# Fitting a minibinder to the phosphatase SixA

A tryptophan, flanked by leucines in a strand near the end of the chain, marks this site on phosphohistidine phosphatase SixA from Phycisphaerales. A 68-residue minibinder is modelled against it.

Target sequence: MQLTLFRHGIAQPREASIPDADRQLTTKGIDRTIQAAKGLAVCCTDVQLILTSPKIRARQTADIASEILDVKVQISDVLAKDDLDAIAKTVGEFEEEHIMLVGHEPTFTELASYLCSEPARCKKACGQSSLVLKKAGALSLSLNRNSQRLRRPGQLLWLMQPSMLRKLGKS

Starting binder: MLLLVILWNKLPPRAKEKIREIVREHGLKAKASPSGSFSLEFFNPEDLEFITEEKLEGAFYFFYLEDD

Predicted complex (target, then binder):
């Protein structure tokens, strides 16, 4: 199977007057997310399901991707949590051959390193300082799925920051 | 700031064509991997060099610097 991780777009900054759960994409964030999702349409031609964090900024990002890719969206509460095993277990229970997750950093960089590493090497996750996804950036993994479980190690297929996705998405 | 394109042979044909256009227009800094292997654990951005369209054959790792 293929698993694509798409970080939510640019959102309102953290402020004491705005609860984290209520932070929405900015106008720029919406525009840049549309442009990045058009790039995903070029490099992810076969996405069958989008799973999103329940956070508003992630749901907005997933809805934009859903419109452009013509793919259904489902909310998954585990994507708002920093529990790599729970995320992997949840994804493994689906049967779709290409699933897109919409969510957050640092969880997505940690998840990618976890899934691409041998079990004993999770703390050596690369990208912690140099391969962190920017908002509306994406990466994609190839994974074996057997008996409703993801099998490690997977393989990183690509990582594209939002500017690259926007360039791919231009007509 | 770094963009990573991995396993050139796994990209859809339209993505490959658009990346060729981007390389032609902007150049890309990359580290080539002839075997198509790359570990996220051992990435060193100092190993990047500008590549040309002719070097896109096979499995490559591509890194793109974002414009400011």
């Amino acid at each position: 199977m293929q698993l694509t991780l798409f970080r939510h777009g640019i959102a309102q900054p953290r402020e004491a007057s705005i609860p984290d759960a209520d932070r929405q994409l900015t106008t720029k964030g919406i525009d840049r997310t549309i442009q990045a999702a058009k790039g995903l349409a070029v490099c992810c031609t076969d996405v069958q399901l989008i799973l999103t964090s329940p956070k508003i900024r992630a749901r907005q990002t997933a809805d934009i991707a859903s419109e452009i890719l013509d793919v259904k969206v489902q909310i998954s509460d585990v994507l708002a949590k920093d529990d790599l095993d729970a995320i992997a277990k949840t994804v493994g229970e689906f049967e779709e051959e290409h699933i897109m997750l919409v969510g957050h950093e640092p969880t997505f960089t940690e998840l990618a390193s976890y899934l691409c590493s041998e079990p004993a090497r999770c703390k050596k996750a690369c990208g912690q300082s140099s391969l962190v996804l920017k908002k509306a950036g994406a990466l994609s993994l190839s994974l074996n799925r057997n008996s409703q479980r993801l099998r490690r190690p997977g393989q990183l297929l690509w990582l594209m920051q939002p500017s690259m996705l926007r360039k791919l998405g231009k007509s | 700031m770094l963009l990573l394109v991995i396993l050139w042979n796994k990209l859809p044909p339209r993505a490959k064509e658009k990346i060729r256009e981007i390389v032609r227009e902007h150049g890309l800094k990359a580290k080539a991997s002839p075997s198509g292997s790359f570990s996220l654990e051992f990435f060193n951005p100092e190993d990047l060099e500008f590549i040309t369209e002719e070097k896109l054959e096979g499995a490559f790792y591509f890194f793109y610097l974002e414009d400011d």

All structures and outcomes are computed, not measured: each change in binding reflects how a structure prediction model rates that variant's interface.

Every mutation is in the binder and is made on the baseline, the best design so far. V42, C43 and all residues numbered above 68 belong to the target.

## 1. I6→A + E41→N

I6, in the binder's first strand, only grazes L157 and W158, while loop residue E41 has no steady contact. The pair is predicted to be beneficial and becomes the baseline.

The pose shifts: A6 rests on W158, and L3 gains a backbone hydrogen bond with Q161. N41 hydrogen-bonds to S113 and the backbone of P119, bonds to E118 through its own backbone, and lies against R121. A smaller residue may let the strand settle closer, and losing a negative charge near E118 may help, but the effects cannot be separated.

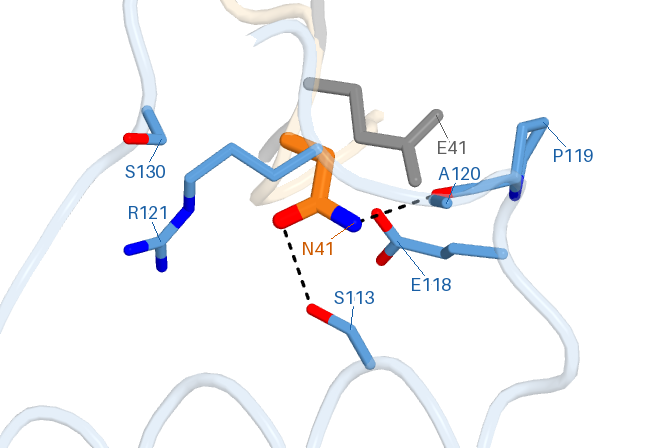
E41→N near target S113, E118, P119 and R121, with the old side chain gray, the new one orange and target residues blue. Dashes in these pictures mark polar contacts in a single prediction; the description keeps to bonds found in a majority of the models.

## 2. L3→K + I19→L + S39→A + N41→G

Strand residue L3 and I19, in the first helix, both touch M164. S39 hydrogen-bonds to E118, and N41 makes the bonds just described. Computed binding goes down.

K3 keeps its backbone bond but brings positive charge near K134, and L19 contacts L168 instead of M164. A39 and G41 lose the loop's hydrogen bonds. Repulsion and lost polar contacts are both plausible costs.

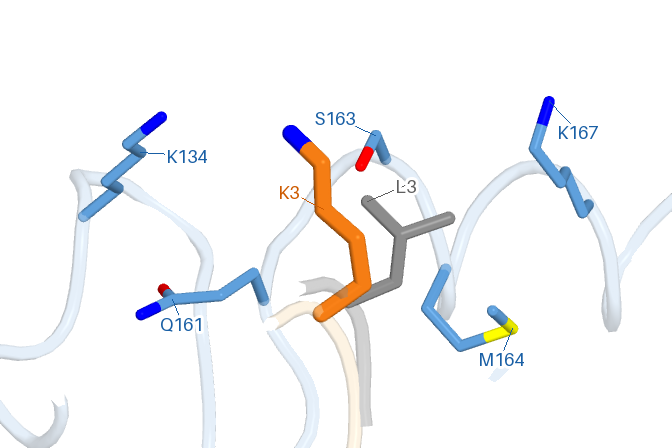
L3→K beside target K134, Q161 and M164.

## 3. L7→F + I19→V

L7 lies against Q155 and pairs its backbone with L157, while I19 touches M164. This candidate scores below the baseline.

F7 keeps those contacts and adds packing against L157, but V19 leaves M164 and only brushes L168. The shorter helix residue may be the liability, though it is not tested alone.

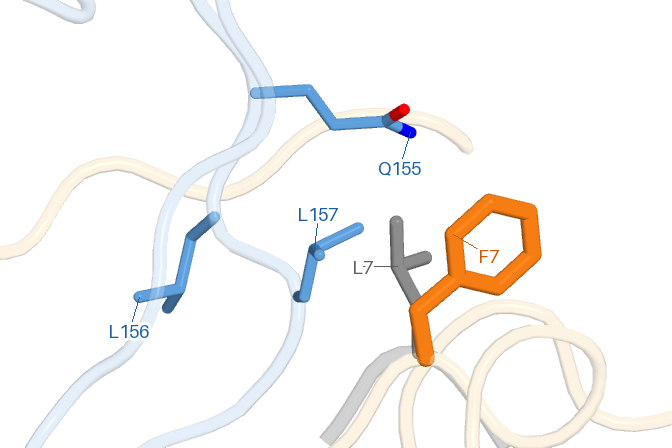
L7→F alongside target Q155, L156 and L157.

## 4. S39→D + F42→S

S39 bonds to E118, and the binder's loop residue F42 nestles among P119, A120, C122 and Q128. The mutations are predicted to be neutral, so the baseline stays.

Neither replacement holds a steady contact. Apparently these interactions contribute little, however extensive the phenylalanine's contacts look.

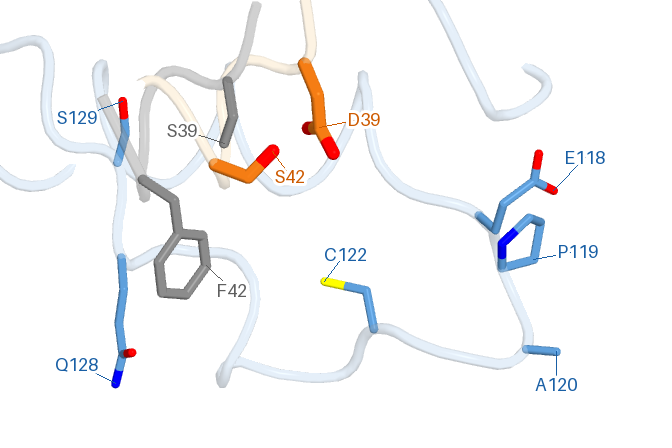
F42→S and S39→D near target E118, P119, C122 and Q128.

## 5. L4→R + F43→I

Strand residue L4 sits against M160 and M164. The binder's F43, in a loop, touches L131 and bonds to S129 through its backbone. Computed binding falls sharply.

The model finds no reliable pose. Placing charged arginine against methionines is a likely cause, although isoleucine may also disturb the loop.

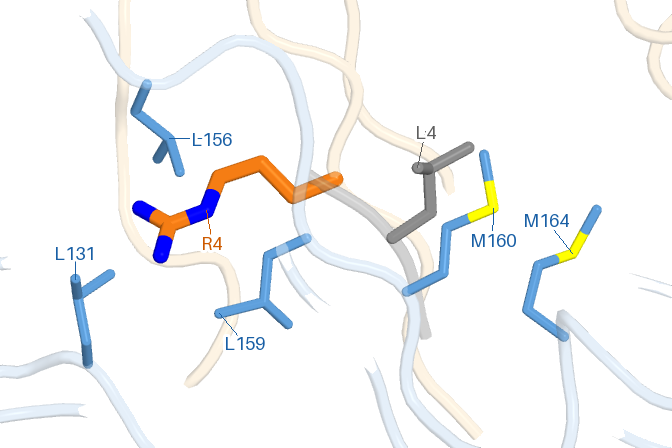
L4→R with target L159, M160 and M164.

## 6. L3→R + F43→L

L3 pairs with Q161 and covers M164, while F43 engages S129 and L131. By the score, this candidate is inferior.

R3 adds a hydrogen bond to S163 but, like lysine earlier, approaches the positive K134. L43 still touches L131 yet loses the S129 bonds, and I19 slips off M164. The new bond seems not to repay these costs.

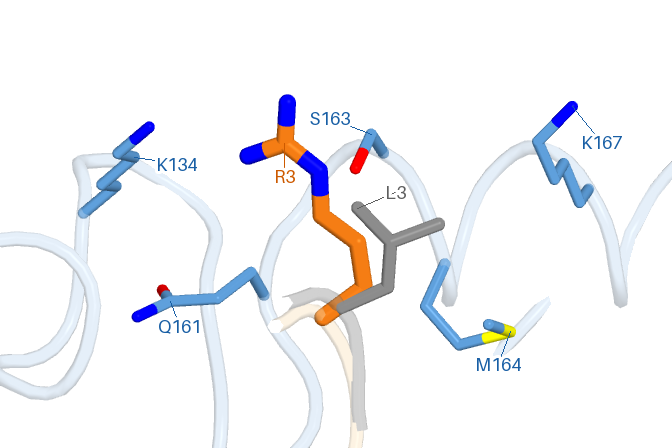
L3→R among target K134, Q161, S163 and M164.

## 7. M1→E + L40→M

The terminal M1 scarcely reaches K134. Loop residue L40 touches A112 and makes backbone bonds to E118 and L131. Computed binding is essentially unchanged, and neither mutation is kept.

E1 forms a salt bridge with K134, while M40 loses steady contact. A gain may cancel a loss, or both may be unimportant.

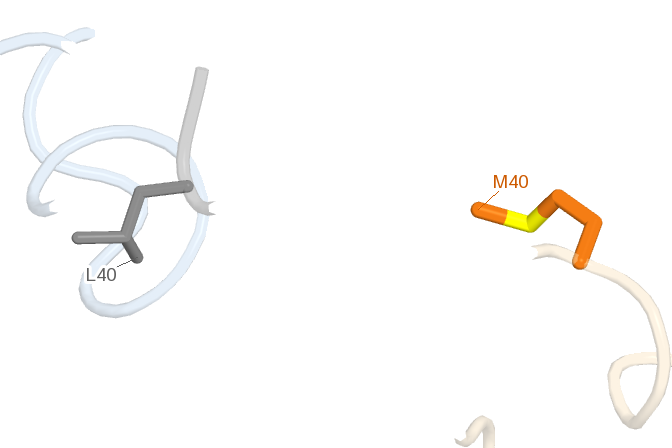
L40→M, with no target residue close enough to be drawn.

## 8. L4→W + K10→M + P12→G + I22→L

L4 contacts M160 and M164, loop residues K10 and P12 touch L157 and C43 respectively, and helix residue I22 meets M164, K167 and L168. The set is predicted to be strongly deleterious.

No trustworthy pose emerges. Tryptophan may crowd the methionines, and glycine may loosen the turn into the helix, but blame cannot be assigned.

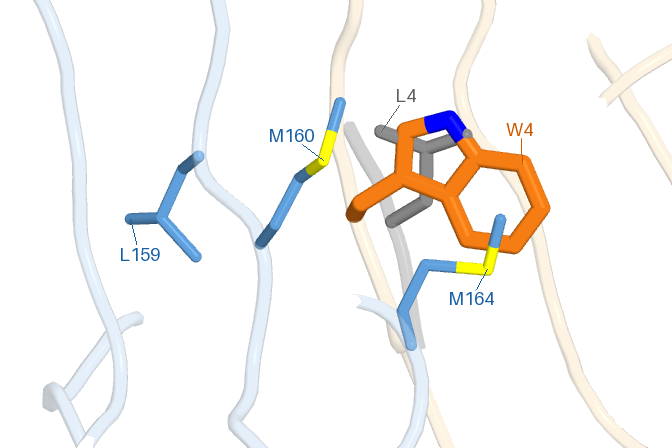
L4→W next to target L159, M160 and M164.

## 9. F38→Y + N41→H

Loop residue F38 lies on L131 and L156, and N41 engages S113, E118, P119 and R121. The candidate scores about level with the baseline, which remains.

Y38 retains only L156, and H41 only S113, including a hydrogen bond. Asparagine's wider network therefore looks dispensable.

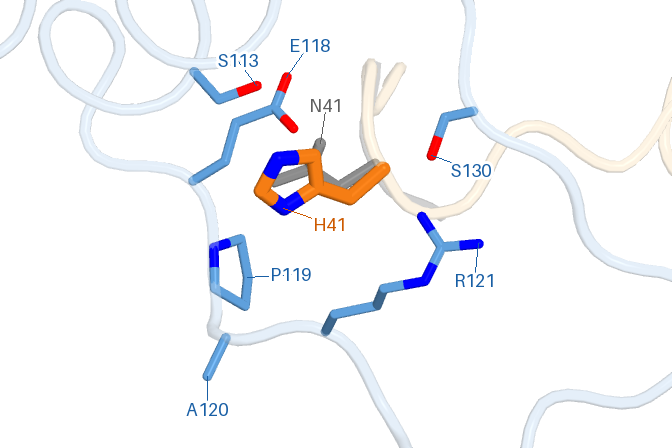
N41→H near target S113, E118, P119 and R121.

## 10. V5→A + K18→M

Strand residue V5 pairs its backbone with L159. K18, on the helix, touches V42 and L168 and donates hydrogen bonds to the backbone of L168 and K170. Together the mutations are predicted to be deleterious.

A5 preserves the pairing. M18 rests on K167 and L168 but cannot donate those bonds, and I22 loses M164 and L168. A less firmly anchored helix is a reasonable explanation.

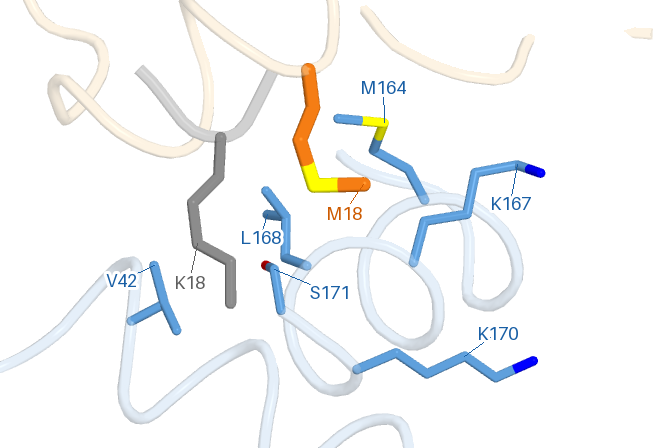
K18→M with target V42, K167, L168 and K170.

## 11. L2→K + F42→A

L2, early in the strand, touches L131, and F42 occupies the patch around P119. This candidate scores below the baseline.

K2 instead contacts S163, M164 and K167, while L3 and I19 both lose M164. A42 has no steady partner. Since candidate 4 tolerates losing that phenylalanine, suspicion falls more on the lysine.

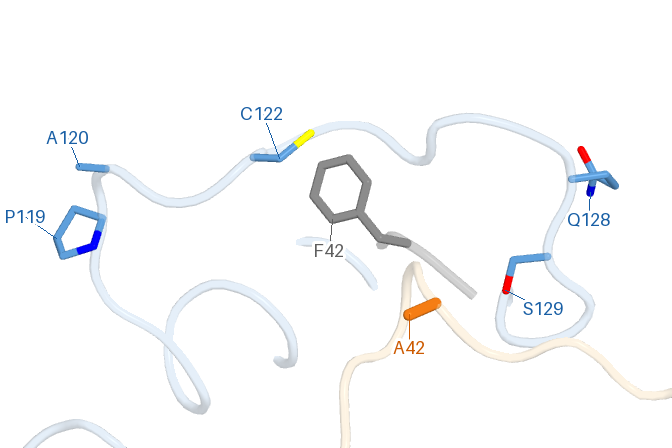
F42→A near target P119, A120, C122 and Q128.

## 12. L3→Q + L11→I + R14→H + F43→L

L3 covers M164, loop residue L11 touches W158, helix residue R14 touches V42, and F43 engages S129 and L131. Computed binding drops.

In a shifted pose, Q3 keeps the Q161 pairing and bonds to S163 but abandons M164. I11 stays on W158, H14 hardly reaches V42, and L43 disengages. The loss may reflect thinner packing in several places.

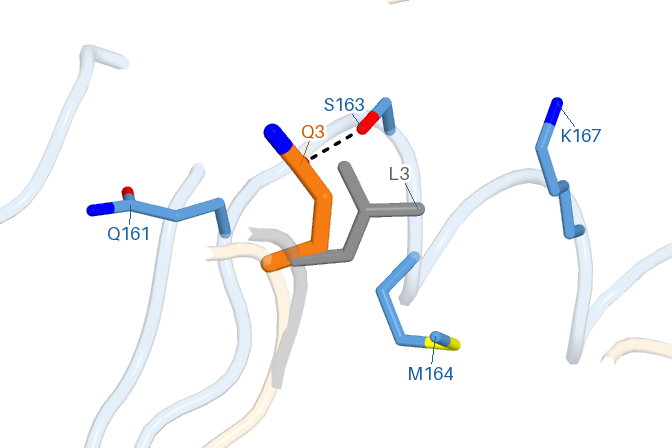
L3→Q beside target Q161, S163 and M164.

## 13. L7→R + L11→K

L7 adjoins Q155 and L157, and L11 lies against W158. The candidate is far inferior by the score.

The model cannot place the binder with confidence. Two positive charges replace leucines along a largely nonpolar target strand, where shedding their water would probably be costly.

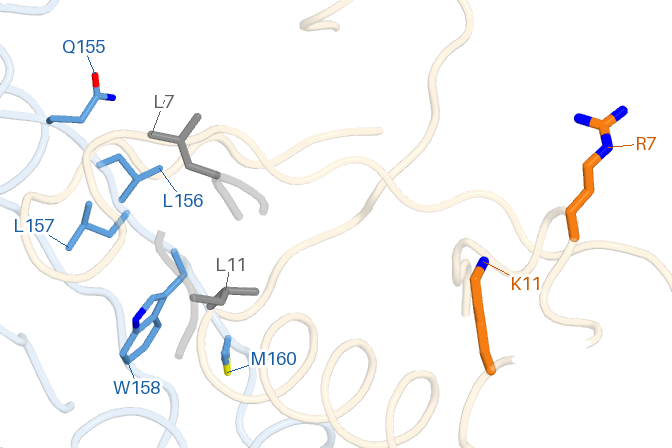
L7→R and L11→K, overlaid on the baseline pose, with target Q155, L157 and W158.

## 14. L4→M + A6→Y + L7→M + I19→V

L4 touches M160 and M164, A6 touches W158, L7 adjoins Q155 and L157, and I19 meets M164. Computed binding goes down steeply.

All three new strand residues keep their partners, but L11 loses W158, L3 loses M164, and V19 makes only glancing contact. Bulky tyrosine may displace L11, though the contacts do not fully explain so large a fall.

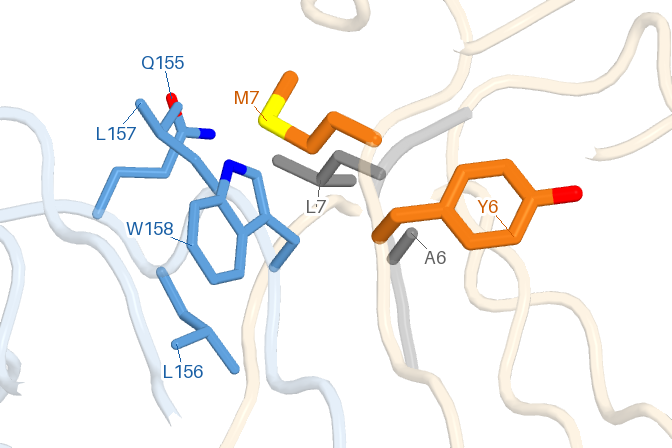
L7→M and A6→Y along target Q155, L156, L157 and W158.

## 15. L3→F + I19→Y

L3 and I19 converge on M164 from strand and helix. This pair scores far below the baseline.

There is no dependable pose to inspect. Two aromatic rings may overfill the space around the methionine, so being hydrophobic is probably not enough here.

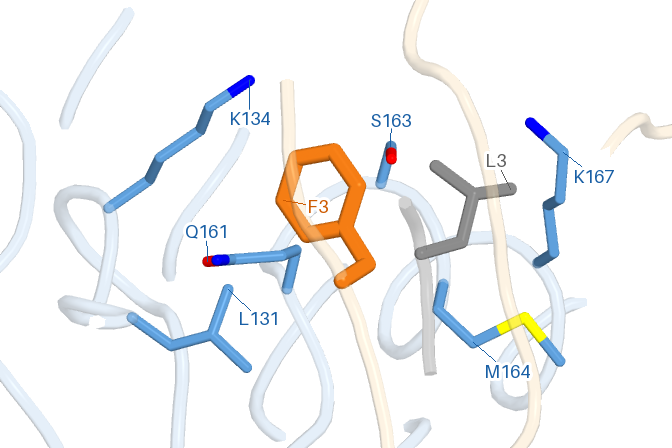
L3→F, overlaid on the baseline pose, near target K134, Q161 and M164.

## 16. L3→V + L7→V + L11→H + I22→F

L3 and L7 pair with the target backbone, L11 touches W158, and I22 meets M164, K167 and L168. The combination is predicted to be severely deleterious.

The binder's placement becomes uncertain. Shorter strand residues, a polar neighbor for W158 and a bulkier helix residue could each contribute.

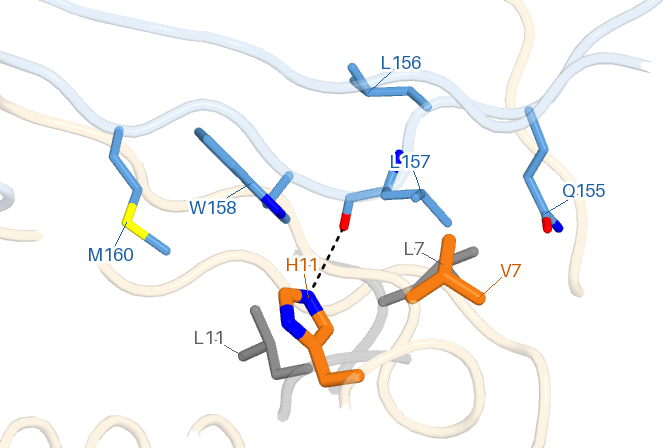
L7→V and L11→H with target Q155, L157 and W158.

## 17. V5→L + K18→R + I22→V + D68→N

V5 contributes only its backbone pairing with L159, and K18 bonds to the backbone of L168 and K170. I22 touches M164, K167 and L168, while terminal D68 has no steady contact. The candidate is superior by the score, and all four mutations enter the baseline.

L5 now reaches L131, L156 and L159, and R18 adds a bond to the backbone of K167. V22 keeps the same partners, and N68 stays unengaged. Fuller nonpolar packing and arginine's extra hydrogen-bond donors are the likeliest contributors, although neither is isolated.

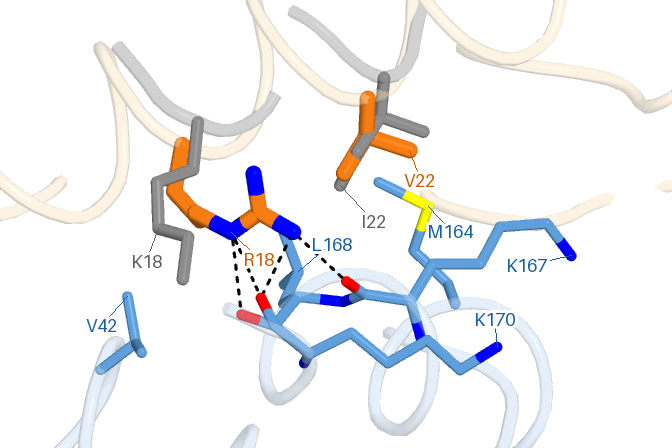
K18→R and I22→V with target V42, M164, K167, L168 and K170.

## 18. L2→S + L3→K + K55→Q + Y61→I

L2 now only skims L131, L159 and Q161, while L3 still engages Q161 and M164. K55, in the second helix, and Y61, in the third strand, lack steady target contacts. Computed binding plunges.

No convincing pose remains. The strand's start loses two leucines, and K3 may again face K134. Replacing Y61 could also unsettle the binder's own fold.

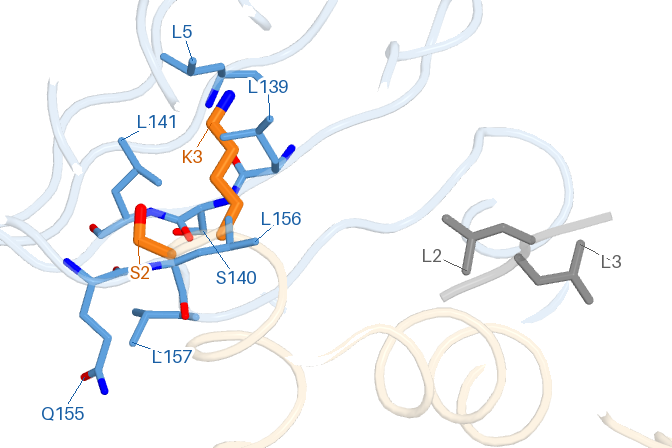
L3→K and L2→S, overlaid on the baseline pose, with target L139, L141 and L156.

## 19. L11→I + R18→Q

L11 touches W158, and R18 lies on V42 and L168 while bonding to the backbone of K167, L168 and K170. The mutations are predicted to be deleterious.

I11 preserves its contact, but Q18 keeps only V42. As with methionine earlier, losing a long, positive hydrogen-bond donor is the likely cost.

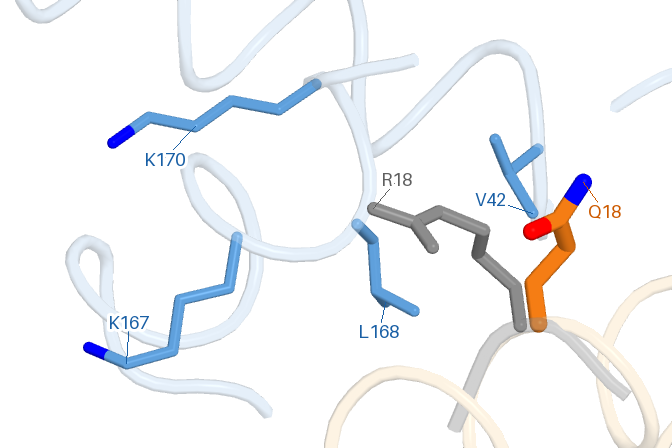
R18→Q near target V42, K167, L168 and K170.

## The resulting design

Candidate 17 is the best overall, carrying I6→A + E41→N + V5→L + K18→R + I22→V + D68→N. It scores far above the starting binder, and its interface is predicted with confidence.

Final binder: MLLLLALWNKLPPRAKERIREVVREHGLKAKASPSGSFSLNFFNPEDLEFITEEKLEGAFYFFYLEDN

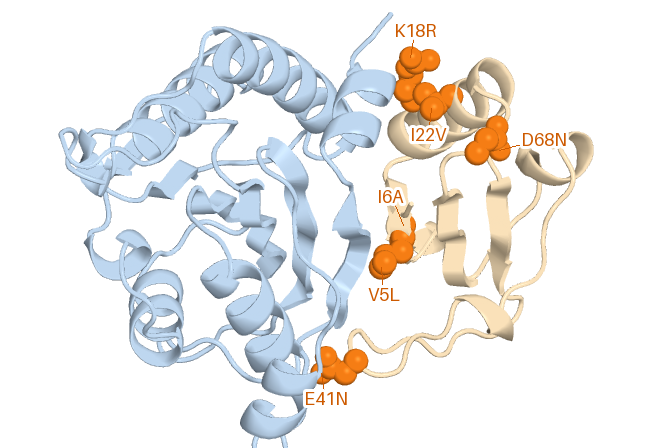
The final complex, with the target pale blue, the binder pale orange and side chains that differ from the start as orange spheres.

## What this target wants

The predictions favor a binder strand whose positions 3, 5 and 7 pair with the backbone of Q161, L159 and L157. Leucine suits these positions and position 4, covering L131, L156, M160 and M164. Beside W158, they favor a small residue at 6 and leucine at 11.

On the helix, they favor moderate aliphatic residues, I19 and V22, against M164 and L168. Position 18 seems best served by arginine, reaching the backbone of K167, L168 and K170. The loop at 38–42 appears more forgiving, and in the final model N41 bonds to S117 instead of its earlier partners.

Because mutations always come in groups, the warnings are inferences. The predictions disfavor positive charges along the binder strand and at 11, aromatic bulk around M164 and W158, and any replacement at 18 that gives up its hydrogen bonds to the target backbone.